Improving a minibinder against a NifU family protein

The starting design is an 85-residue helical minibinder that lies with its third helix across the target, flanked by contacts from its second and fourth helices. The target is a SUF system NifU family Fe-S cluster assembly protein from a Betaproteobacteria bacterium. All structures and effects described here come from computational prediction, not measurement, and real binding may differ.

Target sequence: MTTKLYDDVLMEHIRNARNYCVLQDPDREASGTNPLCGDDMTIYIRLAGDRVQQVAFQCTCCGVSMASASMMTEAVSGMPALEVLENVRAFAALLSGSEVPTTGDVNRRALLDTVRRFPARLRCALLPWLTLEAALLGREHARFTS

Starting design: MLKKLEKLAEEVIKKGADKTDKKPLKEALKKMKLLKDNPVSEISEENLSDLQMYLAMLAFRAKDKSSYLKKQFEKLEKELVEKVN

Co-folded model of the target and the binder:
């Protein structure tokens, strides 16, 4: 039996989580709760026109959720909000499926590999993305579909 | 390693731990007890990975409160890595 620890890319986003803060007077705010373990997360968004200017988060959560949020906030800052929504839906589908991308950034691959290795972490990985979607759509709370 | 973690948990609580500290502490203590009570080979990869994860989270959360606590949690994570290799 191999005693392997979490991927170093994932651990780096836990040790040095990006955008782990509260935004004052955000344009959008939502919370999400992982129904299996009770982890929760709040996502804050500042908009500039049709773009996500800044995204930040706070959580009471596991490290996989923390790393996923760190990666997400870094990836979506500066993007058009509509493009962010498309990306959330695409990535949520990818995490929930069985495919492994042949191309893509190292952060997404590390998160996918973690979920494939530990399937119970799927909801942890999804939580920040679904909470971001809720915030952009003007909802107070994220919805888990399965 | 367990006695060290128990001492650090007491220090975090004395400094006014909130929900964001308490869950990682609880989970890390639970997983560390498994490590004390069982050979590494009998502990699942998920439990070992989670222990590493929660120690890293505790270090991150301590960084703005106590450089001592941050360093101590980082040392425990290094000890864990050495033990599982």
């Amino acid at each position: 039996m191999t005693t392997k620890l979490y991927d170093d890319v994932l651990m780096e986003h836990i040790r040095n989580a990006r955008n782990y803060c509260v935004l004052q007077d955000p344009d959008r705010e939502a919370s999400g709760t992982n129904p299996l373990c009770g982890d929760d997360m709040t996502i804050y968004i500042r908009l500039a026109g049709d773009r996500v200017q800044q995204v930040a988060f706070q959580c009471t959560c596991c490290g996989v959720s923390m790393a996923s949020a760190s990666m997400m906030t870094e990836a979506v800052s500066g993007m058009p909000a509509l493009e962010v929504l498309e990306n959330v839906r695409a990535f949520a589908a990818l995490l929930s499926g069985s495919e492994v991308p042949t191309t893509g950034d190292v952060n997404r691959r590390a998160l996918l590999d973690t979920v494939r290795r530990f399937p119970a972490r799927l909801r942890c990985a999804l939580l920040p993305w679904l909470t971001l979607e809720a915030a952009l759509l003007g909802r107070e709370h994220a919805r888990f579909t399965s | 390693m367990l006695k060290k973690l128990e001492k650090l948990a007491e220090e975090v609580i004395k400094k006014g731990a909130d929900k964001t500290d308490k869950k990682p502490l609880k989970e890390a203590l639970k997983k560390m007890k498994l490590l004390k009570d069982n050979p590494v080979s009998e502990i699942s990869e998920e439990n070992l990975s989670d222990l590493q994860m929660y120690l890293a989270m505790l270090a991150f959360r301590a960084k703005d409160k106590s450089s001592y606590l941050k360093k101590q949690f980082e040392k425990l994570e290094k000890e864990l890595v050495e033990k599982v290799n």

On binder helix 3, E45 and D50 form salt bridges with target R117 and R121, while S49 and Q52 sit against the target's N-terminal stretch. M53 and M57 meet the surface around target G63, and F60 and R61 reach target Y20. From helix 2, T20 touches target T60 and K23 pairs with target D39. From helix 4, E77 pairs with target R15, and V81 and V84 rest on target L5. Each candidate mutates the binder and is compared with the best design so far.

The first candidate is V40S+E77R, and predicted affinity falls sharply. V40, in a loop, has no stable contact with the target, whereas E77 pairs with target R15. Arginine would turn that attraction into repulsion, a plausible cause, but no reliable pose emerges and the two mutations cannot be separated.

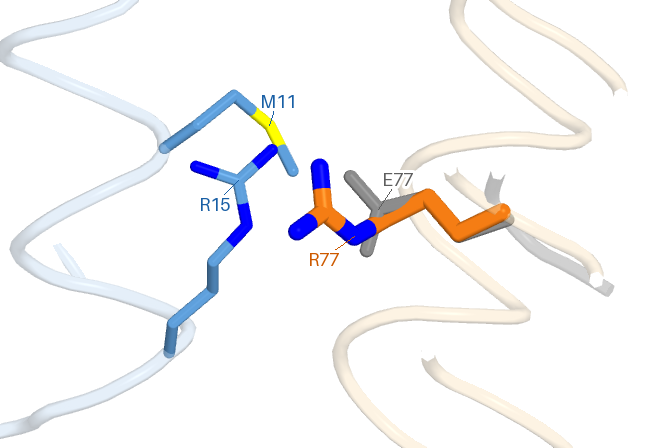
E77R near target M11 and R15, overlaid on the earlier pose, with the old side chain gray, the new one orange and target residues blue. In every panel, a dashed line is a polar contact in that particular model; a bond that most other predictions lack is treated as absent in the text.

With E45P+R61Y, predicted affinity holds steady. Proline gives up the salt bridge to target R117 and the contact with F118, resting on target K4 instead. Tyrosine loses the hydrogen bond to target Y20. Helix 2 also shifts its contacts, with D21 now bonding to target Y20, which may offset the losses.

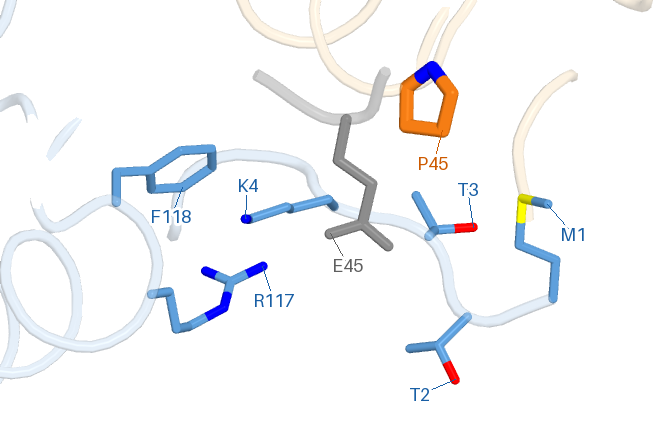
E45P with target M1 to K4, R117 and F118.

Y54F is computed to be neutral. Removing the hydroxyl lets this helix 3 ring settle against target C62, which it previously only grazed. The nonpolar contact suits a cysteine, but comes with small gains and losses elsewhere and no net benefit.

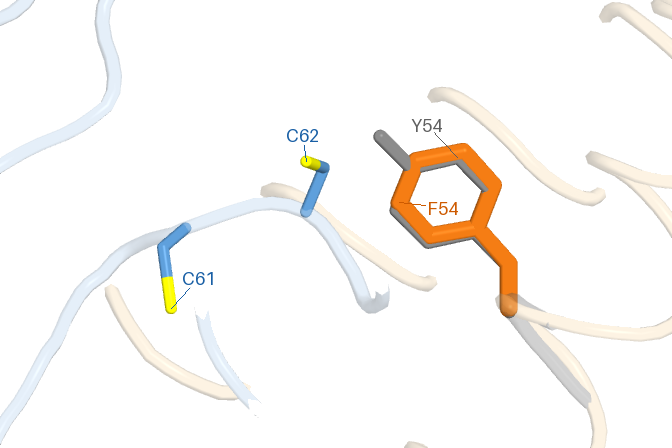
Y54F beside target C61 and C62.

E46D+M57E leaves predicted affinity about the same. The shorter aspartate nearly lets go of target F118. Methionine 57 lies against target C62, G63 and M66, while glutamate keeps the M66 contact and hydrogen-bonds to the G63 backbone. A flexible polar side chain can apparently fit here when it finds a partner.

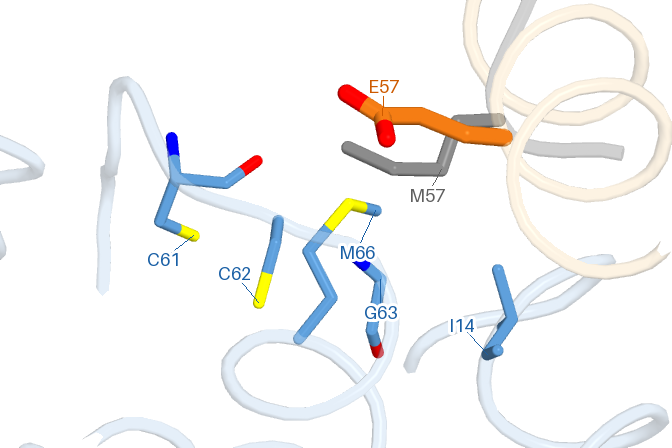
M57E with target I14, C61, C62, G63 and M66.

For K19L+F60P, there is again no clear change in predicted affinity. Binder position 19 goes from brushing target T60 to no lasting contact. Proline removes the ring that covers target N16, A17, Y20 and M66, and only skims R15. Since proline also tends to disrupt helices, the tolerance is surprising, and suggests that F60 contributes less than its broad footprint implies.

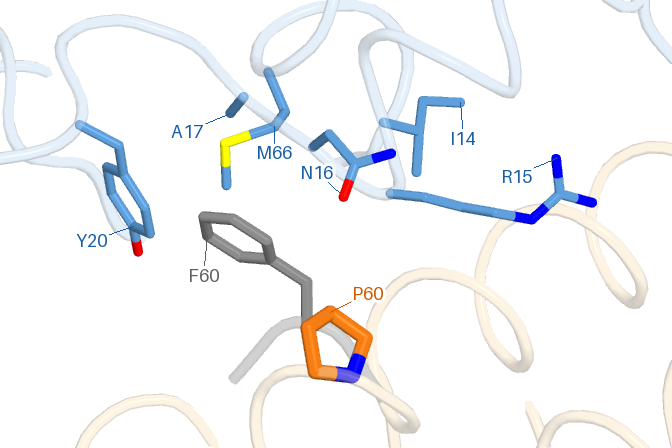
F60P with target I14 to A17, Y20 and M66.

F60Y+V84A makes little difference to predicted affinity. Tyrosine keeps most of the phenylalanine's contacts, losing target N16. On helix 4, alanine still reaches target L5, and its backbone hydrogen-bonds to target T3. Both replacements largely preserve what was there.

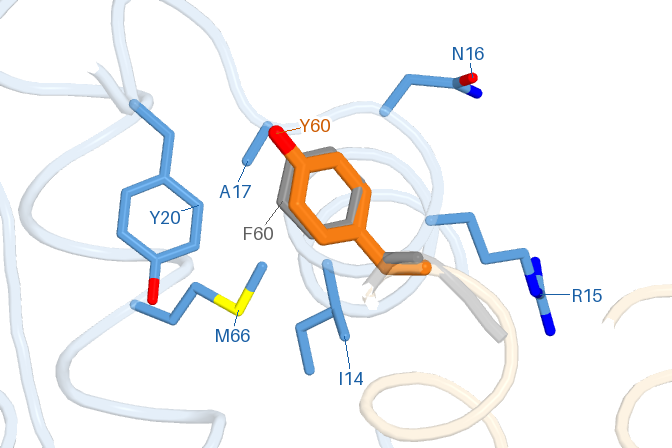
F60Y with target I14 to A17, Y20 and M66.

A56D+F60I is computed to be strongly unfavorable. A56 sits on helix 3, just within reach of target M11, I14 and R15. Aspartate may force a charge into that tight, partly nonpolar space, while isoleucine replaces the flat ring at 60 with a branched group. Without a dependable pose, the cause stays uncertain, although the tolerance of proline at 60 points toward A56D.

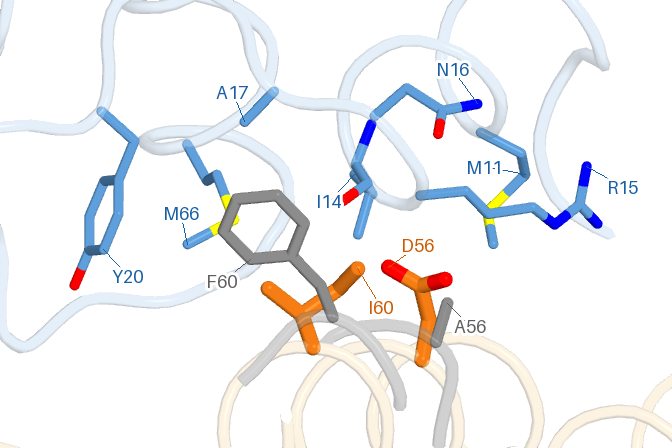
A56D and F60I overlaid on the earlier pose, with target M11, I14 to A17, Y20 and M66.

Next comes Q72E+L80F, and predicted affinity rises. Both positions are on helix 4, and neither originally holds a contact with the target. E72 still has none, but the larger F80 reaches target L5, as V81 loses touch with it. Binder E45 also gains a hydrogen bond to the target K4 backbone. An aromatic ring against leucine is the likelier source of the gain, though it is not tested alone. Both mutations are carried forward.

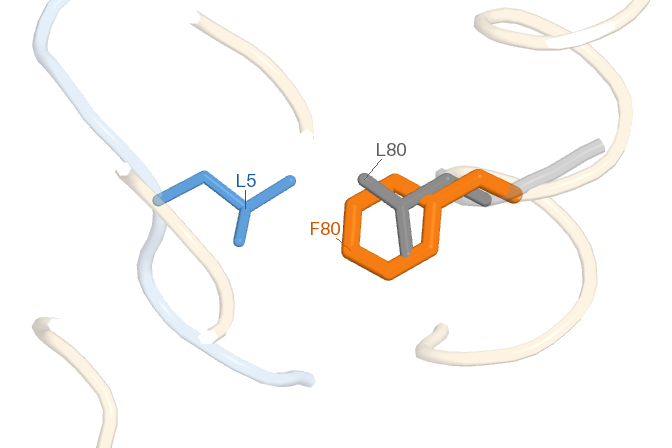
L80F beside target L5.

L48Y lowers predicted affinity steeply. This helix 3 leucine only lightly touches target T3 and L5. Tyrosine presses on target K4 instead, while binder E45 loses its bond to the K4 backbone and V84 loses its hold on target T3. The bulkier ring seems to disturb the seating of the target's N-terminus, so a residue with little direct contact can still matter.

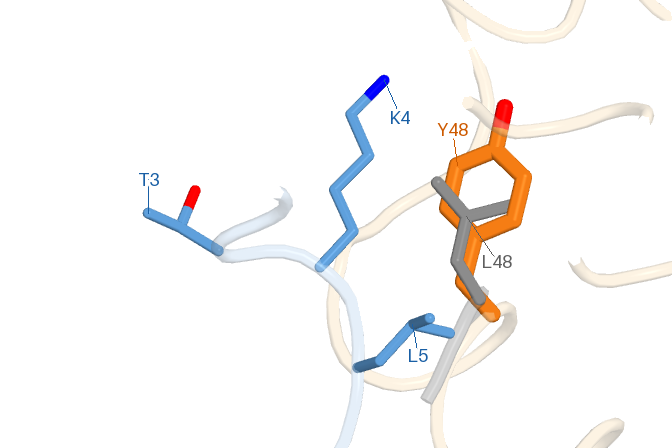
L48Y with target T3, K4 and L5.

E45D+M57F also brings a large fall in predicted affinity. Aspartate trades the salt bridge with target R117 for one with K4, and loses the bond to the K4 backbone. Where methionine touches target I14, C62, G63 and M66, phenylalanine keeps only M66. A rigid ring may follow this surface less well than a flexible chain, but either mutation could be responsible.

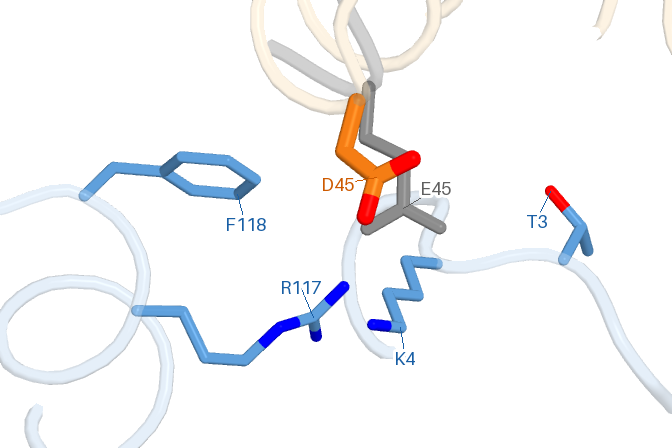
E45D with target T3, K4, R117 and F118.

P24Y+K31Y is computed to be favorable. Neither helix 2 position has a steady contact beforehand, and Y31 remains without one. Y24, however, lies against target C61 and hydrogen-bonds to its backbone, while binder T20 and K23 gain contacts with target T60. Tyrosine offers both a packing surface and a hydroxyl, and replacing proline may also steady the helix. P24Y is thus the more likely contributor, and the pair joins the best design so far.

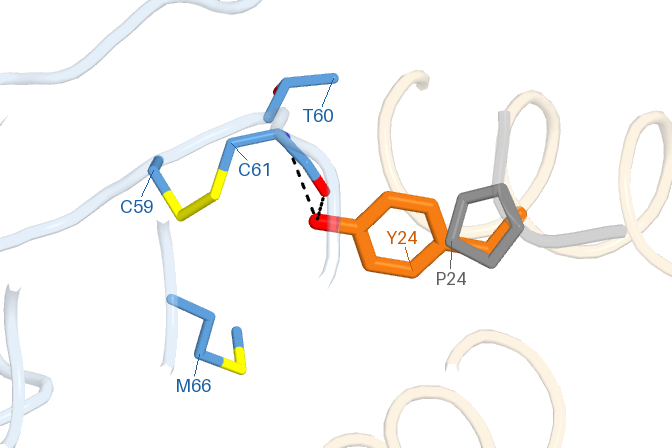
P24Y with target C59, T60, C61 and M66.

With L48E+F60A, predicted affinity drops a long way. Glutamate puts a charge next to the nonpolar target L5, and alanine abandons target N16, A17 and Y20. As with L48Y, the backbone bond from binder V84 to target T3 disappears. Since the ring at 60 was removed earlier without a computed penalty, suspicion falls on position 48, though F60A may contribute.

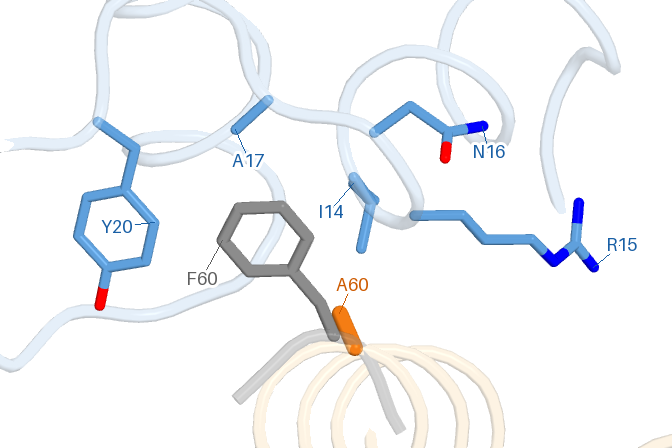
F60A with target I14 to A17 and Y20.

The candidate F60H+R61Y is computed to be highly unfavorable. Histidine keeps only target Y20 among the phenylalanine's partners, and tyrosine gives up the hydrogen bond to that residue. Binder Y24 slides from target C61 to C62, and E46 loses a salt bridge with target R121. R61Y was tolerated in an earlier combination, so weakening both neighbors together may be what unsettles the interface.

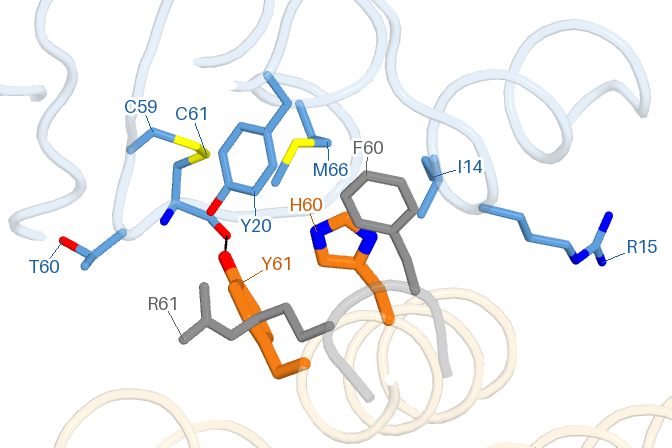
F60H and R61Y with target I14, R15, Y20, C59 to C61 and M66.

L34E has no appreciable effect on predicted affinity. This helix 2 position makes no stable contact with the target as either residue, so the new charge has no partner across the interface.

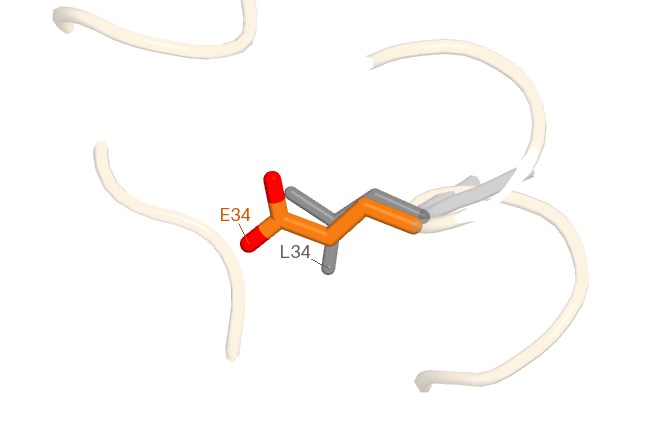
L34E, with no target residue close enough to be drawn.

When M53G is tried, predicted affinity rises. Methionine, in the middle of helix 3, packs against target Y6, I14 and G63, while glycine hardly reaches I14. Elsewhere, binder Y24 gains a contact with target T60, and E45 with target K4 and F118. Losing a hydrophobic side chain usually costs binding, and glycine is a poor helix former, but here less bulk may let the surrounding residues seat better. That reason is an inference, although the gain belongs to this single mutation. It is kept.

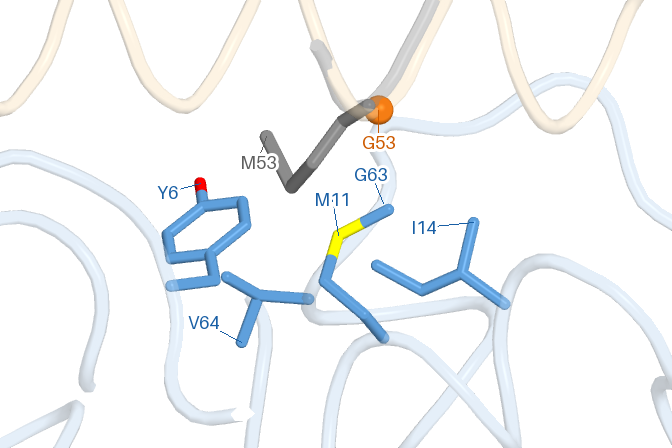
M53G with target Y6, M11, I14, G63 and V64.

Predicted affinity barely moves with F60N+V84I. F60 now spans target R15, N16, A17 and Y20, and asparagine retains only R15. Isoleucine preserves the nonpolar contact with target L5, though the backbone bond to target K4 goes. Position 84 has now accepted both a smaller and a larger aliphatic residue.

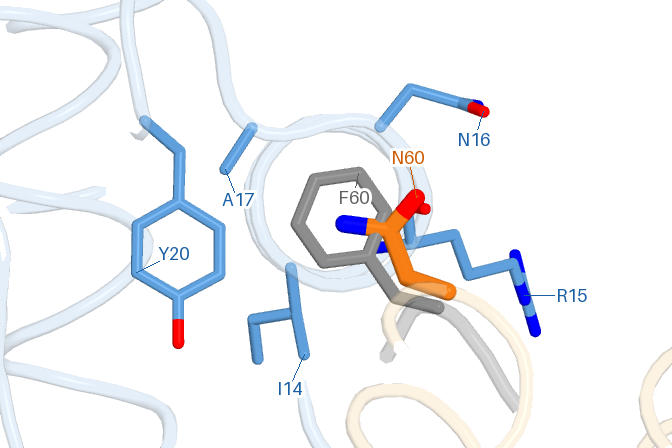
F60N with target I14 to A17 and Y20.

F60H by itself is computed to be neutral. Histidine lies against target R15, N16 and Y20, and exchanges the A17 contact for a hydrogen bond to the R15 backbone. The earlier fall with F60H+R61Y may therefore reflect the pairing, or the presence of M53 in that design.

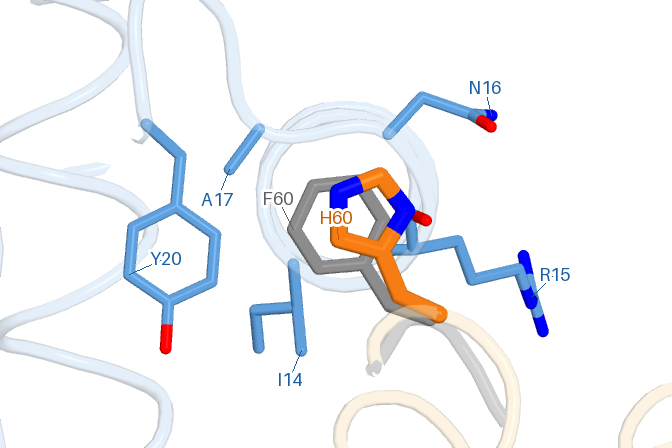
F60H with target I14 to A17 and Y20.

E46F leaves predicted affinity essentially unchanged. Phenylalanine keeps the contacts with target F118 and R121 but cannot form the salt bridge to R121. An aromatic ring is a reasonable neighbor for both residues, which may make up for the lost charge pair.

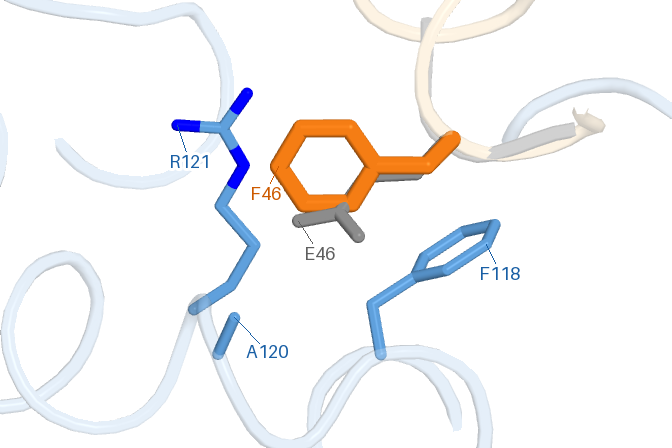
E46F with target F118, A120 and R121.

The best design overall carries P24Y+K31Y+M53G+Q72E+L80F. Its predicted affinity is far higher than that of the start, and its interface is modelled with confidence.

Final design: MLKKLEKLAEEVIKKGADKTDKKYLKEALKYMKLLKDNPVSEISEENLSDLQGYLAMLAFRAKDKSSYLKKEFEKLEKEFVEKVN

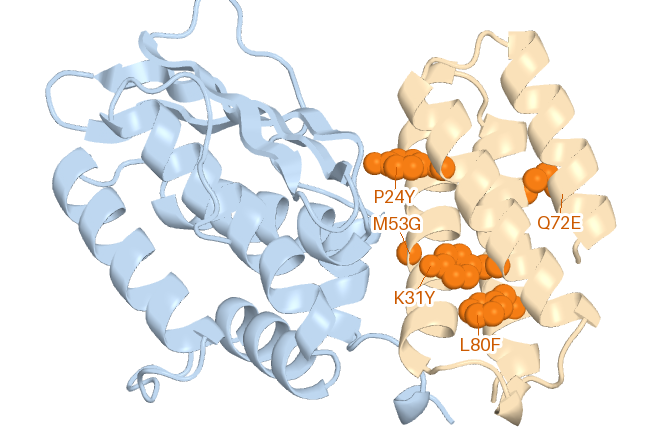
The final complex, with the target pale blue, the binder pale orange and side chains that differ from the start as orange spheres.

For this target, the predictions favor a closely seated central helix supported on both sides. Binder position 53 does better as glycine than as methionine. On one flank, a tyrosine at 24 supplies packing and a backbone hydrogen bond at target C61, helped by T20 and K23 on target T60. On the other, phenylalanine at 80 and aliphatic residues at 81 and 84 cover target L5. The gains with Y24 and F80 each come with a second mutation away from the interface, so their credit is probable rather than established.

Along helix 3, the favored design keeps acidic residues at 45, 46 and 50 facing target R117 and R121, although the salt bridges from 45 and 46 appear replaceable. S49 and Q52 hold the target's N-terminal stretch, and a flexible side chain at 57 fits against target G63 and M66. Position 60 tolerates varied residues, with none computed to improve on phenylalanine.

The predictions argue for keeping leucine at 48, and most directly against tyrosine there. On the weaker evidence of paired mutations, they also discourage a negative charge at 48 or 56, a positive charge at 77 opposite target R15, aspartate at 45 with a rigid ring at 57, and replacing F60 and R61 together.